The target is a methyltransferase from Bacteria; the sequence shown may be only one domain of it.

Target sequence: MFRRVWDWLAPGGDFVFSCEHPVFTAEGSQEWYPGPGGAPLHWPVDRYFTEGRRTARFLGCDVVKYHHTLTTYVQTLLETGFVLKALVEPKPDPRLMDVPGMADELRRPMMLLLSAHKPE

Starting binder sequence: MERVKIKEIKKNEDYKAYLYADIYPDDDDDDGNLILAVYLRIEYSNGEIEEIQLADLHTKDYSEASLLTLLQAYVEFAELIVKDVFN

The predicted pose of the binder on its target:
Amino acid sequence: MFRRVWDWLAPGGDFVFSCEHPVFTAEGSQEWYPGPGGAPLHWPVDRYFTEGRRTARFLGCDVVKYHHTLTTYVQTLLETGFVLKALVEPKPDPRLMDVPGMADELRRPMMLLLSAHKPE
Amino acid sequence: MERVKIKEIKKNEDYKAYLYADIYPDDDDDDGNLILAVYLRIEYSNGEIEEIQLADLHTKDYSEASLLTLLQAYVEFAELIVKDVFN
């Protein structure tokens, strides 16, 4: 996909995209590892370097998703010829820590946001 | 369809940059969930306009905490995009 974007993009143009974070997709179930009483103990990271198909649970149904490493996302952009301009991992605003569930958002990133530049 | 301004990203004599969400009903959902299409909109002093879609967020996929965290991340992302492209 990145080569096709490169070919379509004018020199000096930017490619902006987001994907689910490699930490988020690696194990595949997209469920917390349970602790005592079923409380979220840890977000599992497993099979990280085995890229490909994953099955996640969504509303009681199995959903097919794909896992790539951080290296695959970043290095493929660089090898295509892009200059990486921005990388963002969502994290809680410290001012919103009283929102129910916000503390868990500190414990793993869900998304990877990337901006890449095609040189002139 | 409804458009909501999330934040003014930057404003100077050359351009104004805003983060917007366009709000749609999620037609595949019976529970009244929404789709938030997040846009970075840049209005140049010469009258030209650019819009970049940053995200398509289905509210049924996220808790309130997750959604707020993502929206804050898109604000940060928009700020970086505007800084890098226009500086």
């Amino acid at each position: 996909m990145f080569r096709r974007v490169w070919d379509w993009l004018a020199p000096g143009g930017d490619f902006v995209f987001s994907c689910e974070h490699p930490v988020f997709t690696a194990e595949g179930s997209q469920e917390w590892y349970p602790g005592p009483g079923g409380a979220p103990l840890h977000w599992p990271v497993d099979r990280y370097f085995t890229e490909g198909r994953r099955t996640a649970r969504f509303l009681g149904c199995d959903v097919v998703k794909y896992h790539h490493t951080l290296t695959t996302y970043v290095q493929t952009l660089l090898e295509t010829g892009f200059v990486l301009k921005a990388l963002v991992e969502p994290k809680p605003d410290p001012r919103l820590m009283d929102v129910p569930g916000m503390a868990d958002e500190l414990r793993r990133p869900m998304m990877l946001l990337l901006s890449a530049h095609k040189p002139e | 369809m409804e458009r909501v301004k999330i934040k003014e990203i930057k404003k100077n004599e050359d351009y104004k940059a805003y983060l917007y969400a366009d709000i749609y009903p999620d037609d595949d959902d019976d529970d009244g969930n929404l789709i938030l299409a997040v846009y970075l909109r840049i209005e140049y002093s010469n009258g030209e306009i650019e819009e970049i879609q940053l995200a398509d967020l289905h509210t049924k996929d996220y808790s309130e905490a997750s959604l707020l965290t993502l929206l804050q991340a898109y604000v940060e992302f928009a700020e970086l995009i505007v800084k890098d492209v226009f500086n």

Every structure described here, and every gain, loss or absence of change in binding, is a computational estimate rather than a measurement.

### A65L

The parent sequence here is the starting binder. Its Ala65 sits in helix 1 and rests against the target's Gly101 and Met102. The substitution puts a larger, oily leucine at that position. What is the binding consequence of the A65L variant for the target?

Result: Predicted binding is strongly reduced, and the parent sequence stays as it is. The model finds no placement of the variant it can trust, so there are no new contacts to read. One inference is that the spot beside Gly101 and Met102 has little room for a side chain bigger than alanine's.

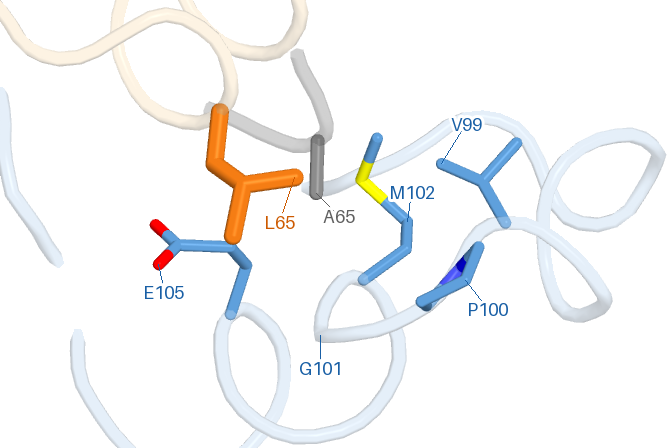
A65L, with the old side chain in gray, the new one in orange and target residues, including Gly101 and Met102, in blue. Only one of the repeated predictions is pictured each time, with dashes for its possible hydrogen bonds; only those that persist from model to model count as bonds in the text.

### T69N + Y74L

Both residues lie in helix 1 of the binder. In the parent sequence, Thr69 touches the target's Pro90, Lys91, Pro92 and Glu105, while Tyr74 touches the target's Leu113. The variant makes residue 69 an amide and takes the aromatic ring away from residue 74. Where does it land relative to the parent sequence?

Result: Far below it, by prediction, so the parent sequence is kept. Again the model gives no reliable placement, and neither new side chain can be assigned contacts. Losing the tyrosine ring may hurt, but the two substitutions were made together and nothing here separates them.

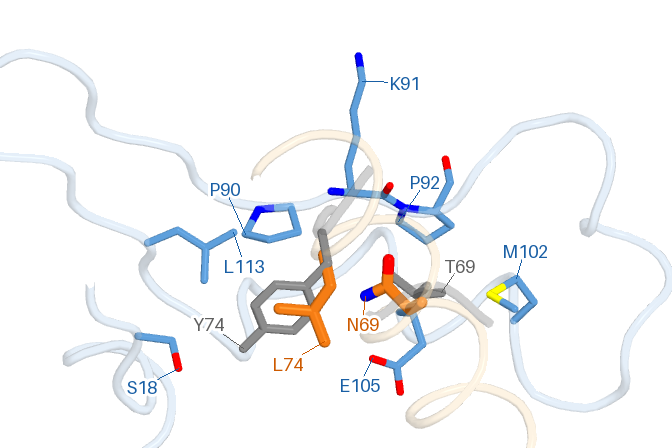
T69N and Y74L, shown with target residues including Pro90, Lys91, Pro92, Glu105 and Leu113.

### T69F

Position 69 comes up again, this time alone. The parent's Thr69 is a small side chain lying against Pro90, Lys91, Pro92 and Glu105 of the target. The substitution replaces it with a large aromatic one. How does T69F alter the way the binder recognizes the target?

Result: Recognition is predicted to improve, and T69F is carried forward into the parent sequence. Phe69 keeps all four of the old contacts and adds the target's Met102 and Met110. The binder also shifts: its Gln72 side chain now hydrogen-bonds to the backbone of Lys91 and Asp93 and touches Pro92, while Glu64 loses Val99, Ser66 loses Met110 and Leu68 loses Met102. A likely reason for the gain is that the broad, oily ring covers more of the prolines and methionines than threonine could.

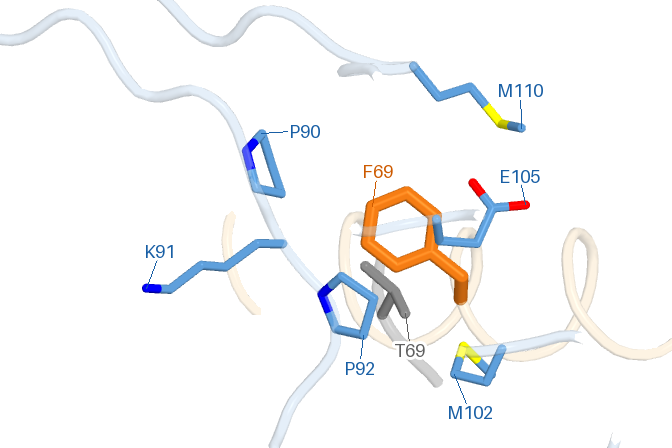
T69F, shown with the target's Pro90, Lys91, Pro92, Met102, Glu105 and Met110.

### D84N

Asp84 is near the far end of the binder's helix 1. In the parent sequence it forms a salt bridge with the target's Lys85 and a hydrogen bond with Ser115. Asparagine is about the same size but carries no charge. Is binding gained or reduced with D84N?

Result: Neither; predicted binding is about the same, and the parent sequence keeps Asp84. Asn84 trades the salt bridge for a hydrogen bond to Lys85, lies against the target's Asp14 and no longer bonds to Ser115. Perhaps the remaining polar link to Lys85, along with one less negative charge near Asp14, makes up for the lost salt bridge.

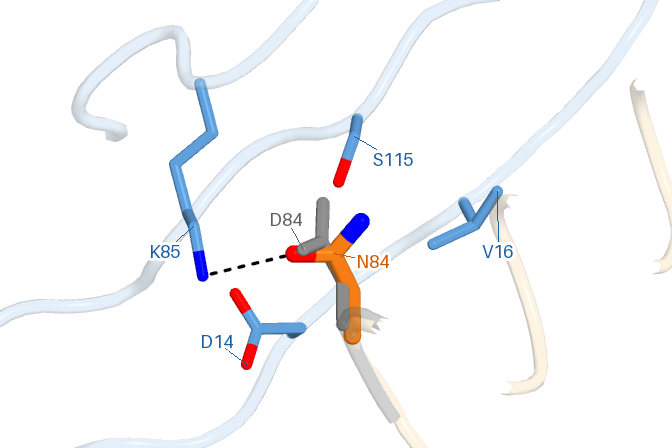
D84N, shown with the target's Asp14, Val16, Lys85 and Ser115.

### D61Q + F77L

Asp61 is in the loop before helix 1 and touches the target's Phe58. Phe77, in helix 1, reaches Val16, Phe17, Ser18 and Leu113 of the target. The variant gives residue 61 a longer, neutral side chain and residue 77 a smaller oily one. What is the binding consequence for the target?

Result: Predicted binding is enhanced, and both substitutions join the parent sequence. Gln61 still touches Phe58. Leu77 keeps Phe17, Ser18 and Leu113 but gives up Val16, and the binder's Ala73 loses Met111. The contacts therefore shrink slightly and do not explain the gain. Nor can it be credited to either substitution, since the two arrived together.

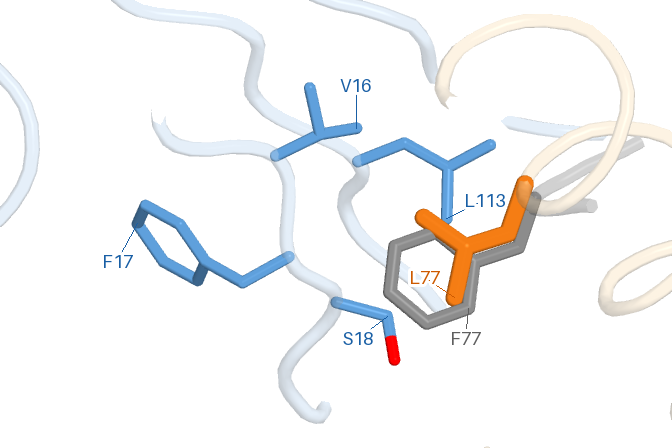
F77L, shown with the target's Val16, Phe17, Ser18 and Leu113.

### L77Q

The parent sequence now has Leu77 against the target's Phe17, Ser18 and Leu113. Glutamine is of similar size, but its end is polar. Where does the L77Q variant land relative to the parent sequence?

Result: Below it, by prediction, so Leu77 stays. Gln77 gains a hydrogen bond to Ser18 and still touches Leu113, but it loses Phe17. Elsewhere, the binder's Gln61 swaps Phe58 for Val63, Tyr62 picks up Met110 and Ala73 picks up Met111. The likely reason for the loss is polarity: one hydrogen bond may not repay placing an amide where an oily side chain met Phe17 and Leu113.

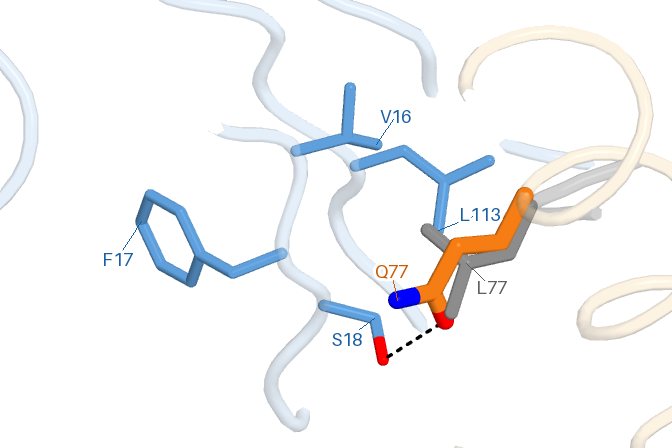
L77Q, shown with the target's Val16, Phe17, Ser18 and Leu113.

### L70M + E76Y

Both positions are in helix 1. The parent's Leu70 touches the target's Met110 and Met111, and its Glu76 touches Pro90. The variant exchanges one oily side chain for another at 70 and brings in an aromatic ring at 76. How does it alter the way the binder recognizes the target?

Result: Recognition is predicted to worsen, and the parent sequence is unchanged. Met70 and Tyr76 touch exactly the same target residues as their predecessors. The binder's Lys60 gains Cys61, while Gln61 trades Phe58 for Val63 and hydrogen-bonds through its own backbone to the target's Gln30. Nothing in these contacts accounts for the decline, and the pair cannot be split.

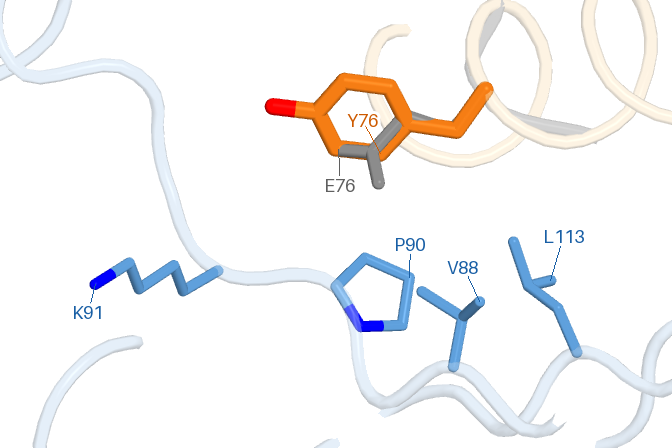
E76Y, shown with the target's Val88, Pro90, Lys91 and Leu113.

### Q72N + D84E

In the parent sequence, the side chain of Gln72 hydrogen-bonds to the backbone of the target's Lys91 and Asp93 and also touches Pro92, Asp93 and Leu96. Asp84 touches Asp14, pairs with Lys85 and hydrogen-bonds to Ser115. The variant shortens the first side chain and lengthens the second, keeping the type of each. Is binding gained or reduced?

Result: Neither; the variant is expected to bind about as well as the parent sequence, which is kept. Asn72 has only loose contact with Lys91, Pro92 and Asp93. Glu84, still negative, holds its salt bridge with Lys85 but loses Ser115 and sits near the like-charged Asp14. The binder's Lys7 also comes near the target's Arg95, another pair of like charges, and Phe69 loses Met102. With two substitutions, a small gain from one could be hiding a small loss from the other.

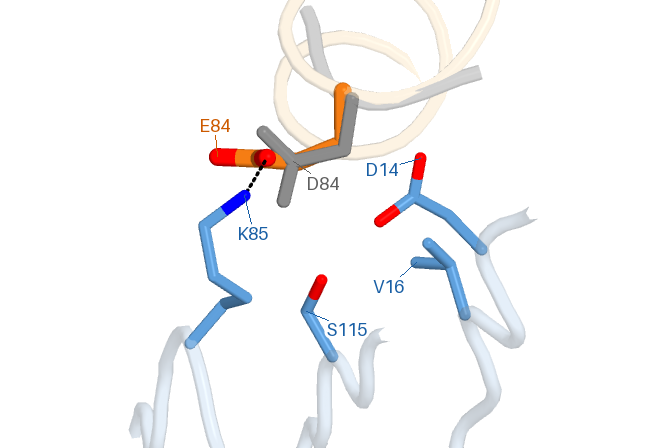
D84E, shown with the target's Asp14, Val16, Lys85 and Ser115.

### Q72N

Here the substitution at 72 stands alone. The parent's Gln72 still has its two hydrogen bonds to the backbone of Lys91 and Asp93, and its contacts with Pro92, Asp93 and Leu96. What is the binding consequence of the Q72N variant for the target?

Result: Predicted binding is essentially unaltered, and the parent sequence keeps Gln72. Asn72 touches only Asp93, and both hydrogen bonds are gone, probably because the side chain is shorter. Lys7 again comes near Arg95, Phe69 loses Met102, and Gln61 exchanges Phe58 for Val63. By this estimate, the hydrogen bonds of Gln72 add little to binding, however attractive they look.

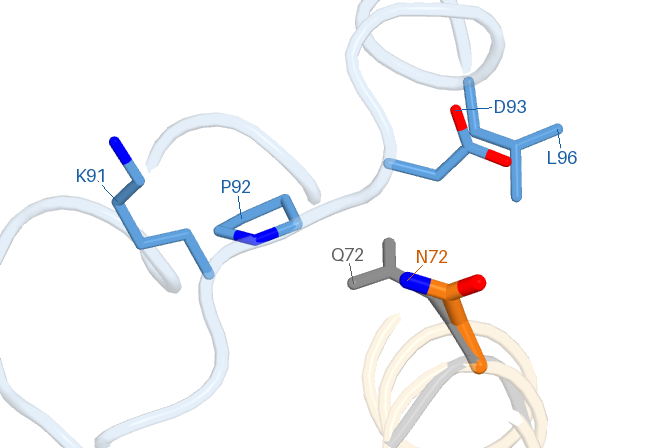
Q72N, shown with the target's Lys91, Pro92, Asp93 and Leu96.

### N46S + E64P

Neither residue has a lasting contact with the target in the parent sequence. Asn46 is in a loop, and Glu64 is near the start of helix 1. The variant places a smaller polar residue at 46 and an uncharged proline at 64. Where does it land relative to the parent sequence?

Result: Above it, by prediction, and both substitutions are carried forward. Ser46 and Pro64 still make no lasting contact themselves. What changes is their neighbor Gln61, which adds Val63 and a hydrogen bond to Lys65 on the target. That may contribute, but the contacts do not show how either substitution would cause it, and credit cannot be divided between them.

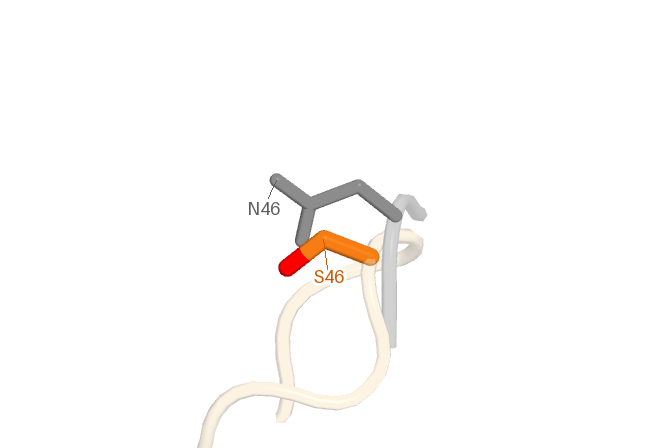
N46S, at a site with no target residue close enough to be drawn.

### Y39V + K60G

Tyr39 lies in strand 3 of the binder, without a lasting target contact. Lys60, in the loop before helix 1, touches the target's Leu59. The variant trims the first side chain and removes the second altogether. How does it alter the way the binder recognizes the target?

Result: Recognition is predicted to be unchanged, and the parent sequence stays. Val39 is as uninvolved as Tyr39 was, and Gly60 is left with only a faint contact with Leu59. Gln61 loses both Val63 and its hydrogen bond to Lys65. Glycine has no side chain to cover Leu59, so that contact probably matters little, unless the change at 39 offsets its loss.

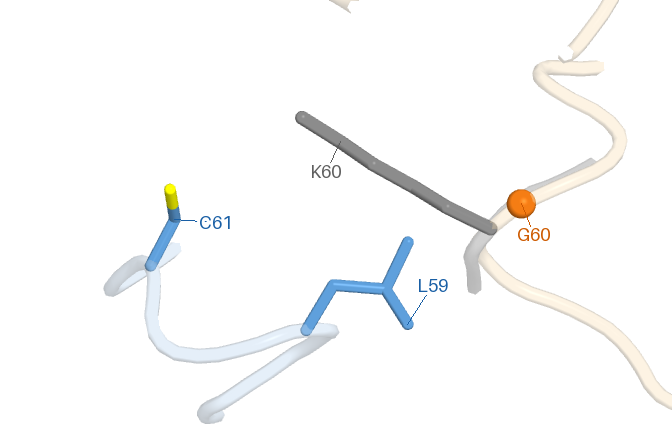
K60G, shown with the target's Leu59 and Cys61.

### L68V + L77H

In the parent sequence, Leu68 touches the target's Val99, and Leu77 touches Phe17, Ser18 and Leu113. The variant trims residue 68 and makes residue 77 a polar ring. Is binding gained or reduced?

Result: Reduced, by prediction; the parent sequence is retained. Val68 touches Leu96 and Met102 instead of Val99. His77 keeps the contacts of Leu77, adds Val16 and hydrogen-bonds to Ser18. Tyr62 gains Met110 and a hydrogen bond to Glu20, Lys60 swaps Leu59 for Cys61, and Gln61 loses Phe58 and Lys65. The polarity of histidine may again be the problem at 77, as with glutamine, though L68V could share the blame.

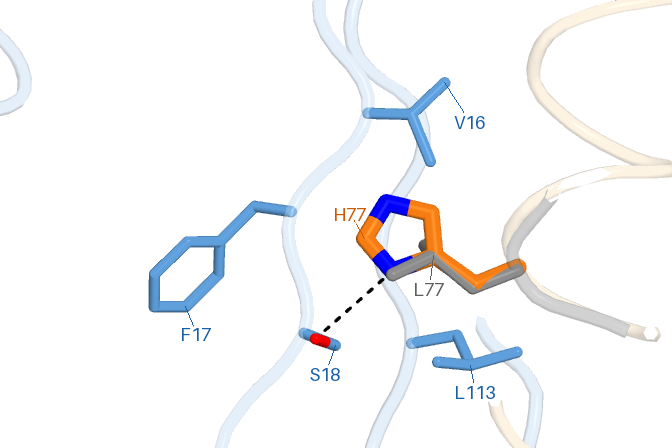
L77H, shown with the target's Val16, Phe17, Ser18 and Leu113.

### Q61D + L77F

This variant returns two positions to their starting residues. The parent's Gln61 touches the target's Phe58 and Val63 and hydrogen-bonds to Lys65; its Leu77 touches Phe17, Ser18 and Leu113. What is the binding consequence for the target?

Result: Predicted binding is strongly reduced, so Gln61 and Leu77 remain in the parent sequence. Asp61 has only weak contact with Phe58 and Val63 and no bond to Lys65, perhaps because it is shorter. Phe77 regains Val16, and Lys60 loses Leu59. The result agrees with the earlier gain from D61Q + F77L, but once more the positions move together.

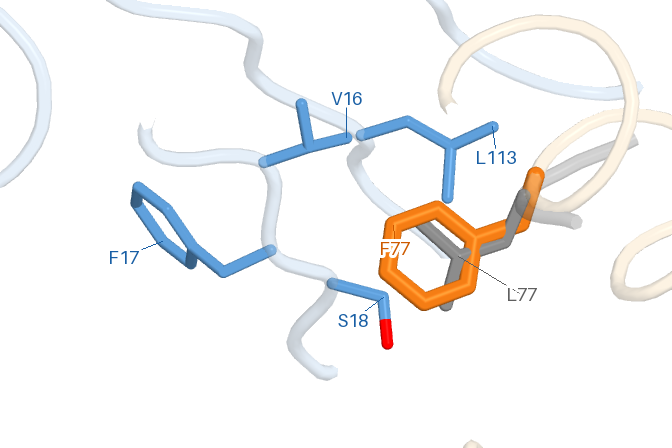
L77F, shown with the target's Val16, Phe17, Ser18 and Leu113.

### L77V + L80F

Leu80 lies one turn of helix 1 beyond Leu77 and touches the target's Val16, Ala86 and Ser115. Leu77 has its usual contacts with Phe17, Ser18 and Leu113. The variant shrinks residue 77 and enlarges residue 80. Where does it land relative to the parent sequence?

Result: Far below it, by prediction, and the parent sequence is kept. Val77 reaches only Leu113. Phe80 gains Val88 and Leu113 but loses Val16. Tyr62 and Ser66 both pick up Met110, and Tyr62 bonds to Glu20, while Lys60 loses Leu59 and Gln61 loses Phe58 and Lys65. Valine's smaller size plausibly explains the missing contacts at 77, but the share of each substitution is unknown.

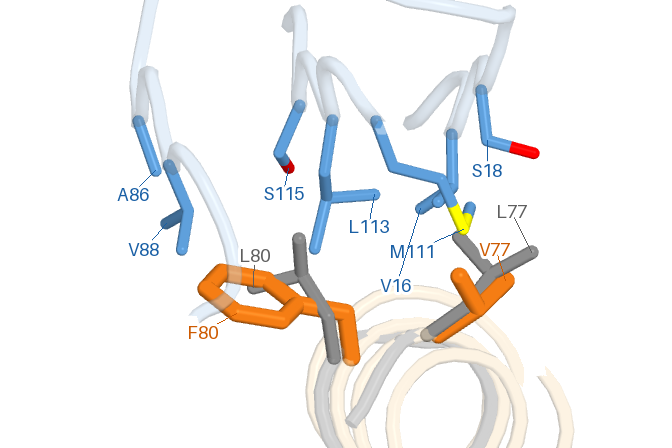
L80F and L77V, shown with target residues including Val16, Ser18, Ala86, Val88, Leu113 and Ser115.

### S66N + L77V

L77V returns with a different partner. The parent's Ser66, in helix 1, hydrogen-bonds to the target's Glu105, and Leu77 touches Phe17, Ser18 and Leu113. How does this variant alter the way the binder recognizes the target?

Result: Recognition is predicted to worsen greatly, and the parent sequence stands. Asn66 keeps the bond to Glu105 and adds Met110, whereas Val77 is again left with Leu113 alone. Lys60 loses Leu59, and Gln61 loses Phe58 and Lys65. Since residue 66 loses no contact, suspicion falls on the smaller side chain at 77, though this remains an inference from a pair.

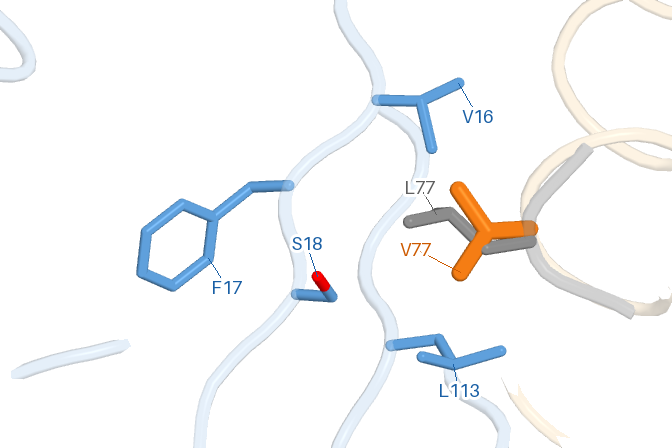
L77V, shown with the target's Val16, Phe17, Ser18 and Leu113.

### L80W

Only residue 80 changes here. The parent's Leu80 touches Val16, Ala86 and Ser115 of the target, and tryptophan is the largest side chain available. Is binding gained or reduced with L80W?

Result: Strongly reduced, by prediction; Leu80 stays in the parent sequence. Trp80 keeps all three contacts and adds Val88, Leu113 and Leu114. Its neighbors pay for it: Leu77 loses Ser18, Glu76 loses Pro90, Lys60 loses Leu59, and Asp84 ends up near the like-charged Asp14. Tyr62 does gain Glu20 and Met110. Tryptophan is probably too bulky here, touching more itself while disturbing the fit around it.

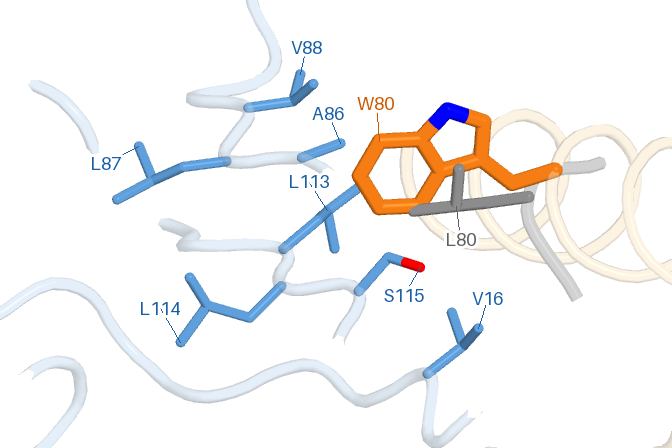
L80W, shown with target residues including Val16, Ala86, Val88, Leu113, Leu114 and Ser115.

### Q53N

Gln53 is in strand 4 of the binder and has no lasting contact with the target in the parent sequence. Asparagine is the same kind of side chain, one carbon shorter. What is the binding consequence of the Q53N variant for the target?

Result: Predicted binding is essentially unaltered, and the parent sequence keeps Gln53. Asn53 makes no lasting contact either. A small, chemically similar swap away from the interface would be expected to matter little.

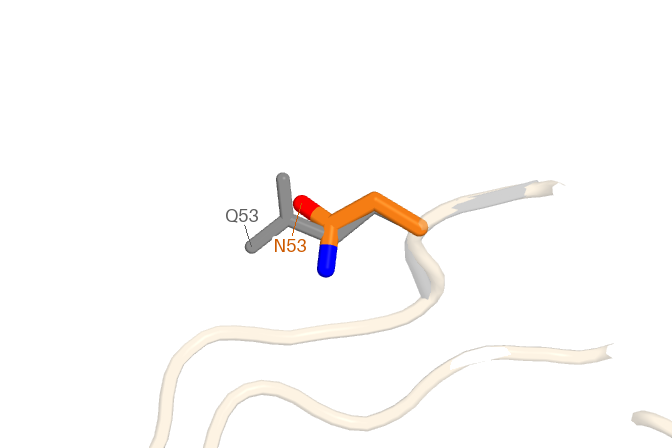
Q53N, at a site with no target residue close enough to be drawn.

### Q61D + D84Q

The parent's Gln61 touches Phe58 and Val63 and hydrogen-bonds to Lys65 on the target. Its Asp84 touches Asp14, pairs with Lys85 and hydrogen-bonds to Ser115. The variant adds a negative charge at 61 and removes one at 84. Where does it land relative to the parent sequence?

Result: Below it, by prediction, so neither substitution is adopted. Asp61 keeps Phe58 but loses Val63 and Lys65. Gln84 is only loosely in contact with Asp14, Val16, Lys85 and Ser115, and Lys60 loses Leu59. A neutral glutamine cannot form the salt bridge with Lys85, which may contribute, but D84N lost that bridge without a predicted penalty, so Q61D may matter as much or more.

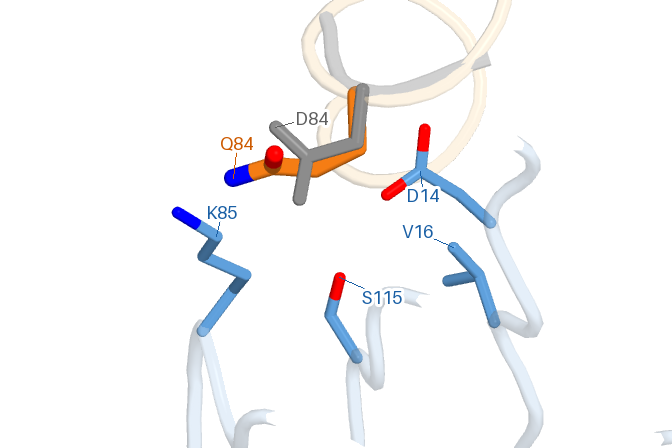
D84Q, shown with the target's Asp14, Val16, Lys85 and Ser115.

### The resulting design

The best design is the parent sequence as it stood after N46S + E64P. It differs from the starting binder by T69F, D61Q, F77L, N46S and E64P, and is predicted to bind far better.

Final binder sequence: MERVKIKEIKKNEDYKAYLYADIYPDDDDDDGNLILAVYLRIEYSSGEIEEIQLADLHTKQYSPASLLFLLQAYVELAELIVKDVFN

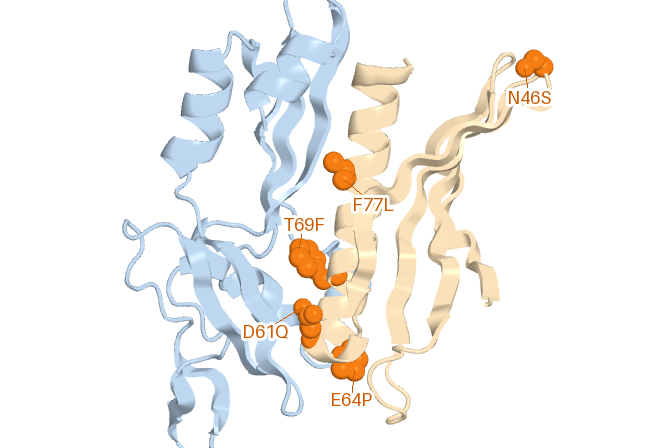
The whole final complex, with the target in pale blue, the binder in pale orange and the side chains that differ from the start as orange spheres.

### What this target wants from a binder

The predictions favor one helix that lays mostly oily side chains on the target, with polar contacts at its edges. Position 69 carries the clearest lesson: a large aromatic residue suits the patch of Pro90, Pro92, Met102 and Met110. Position 65 calls for something small, since leucine is strongly disfavored beside Gly101 and Met102.

Further along the helix, leucine is favored at both 77 and 80. At 77, glutamine alone does worse, and histidine, valine and phenylalanine all do worse in pairs. At 80, tryptophan alone does much worse, and phenylalanine does so in a pair. Extra contacts from a bigger side chain are no guarantee of better predicted binding.

At 61, glutamine looks better than aspartate, though the two were only ever compared alongside other changes. At 84, a polar residue able to engage Lys85 seems sufficient: asparagine alone is neutral, as is glutamate in a pair, while the poorer result with glutamine came alongside Q61D. Position 72 tolerates asparagine despite the lost hydrogen bonds.

Positions 66, 68, 70, 74 and 76 touch the target, but they changed only in pairs that did worse, so their own preferences remain open. The gain from N46S + E64P is a reminder that residues without direct contact can also matter, even when the contacts do not say why.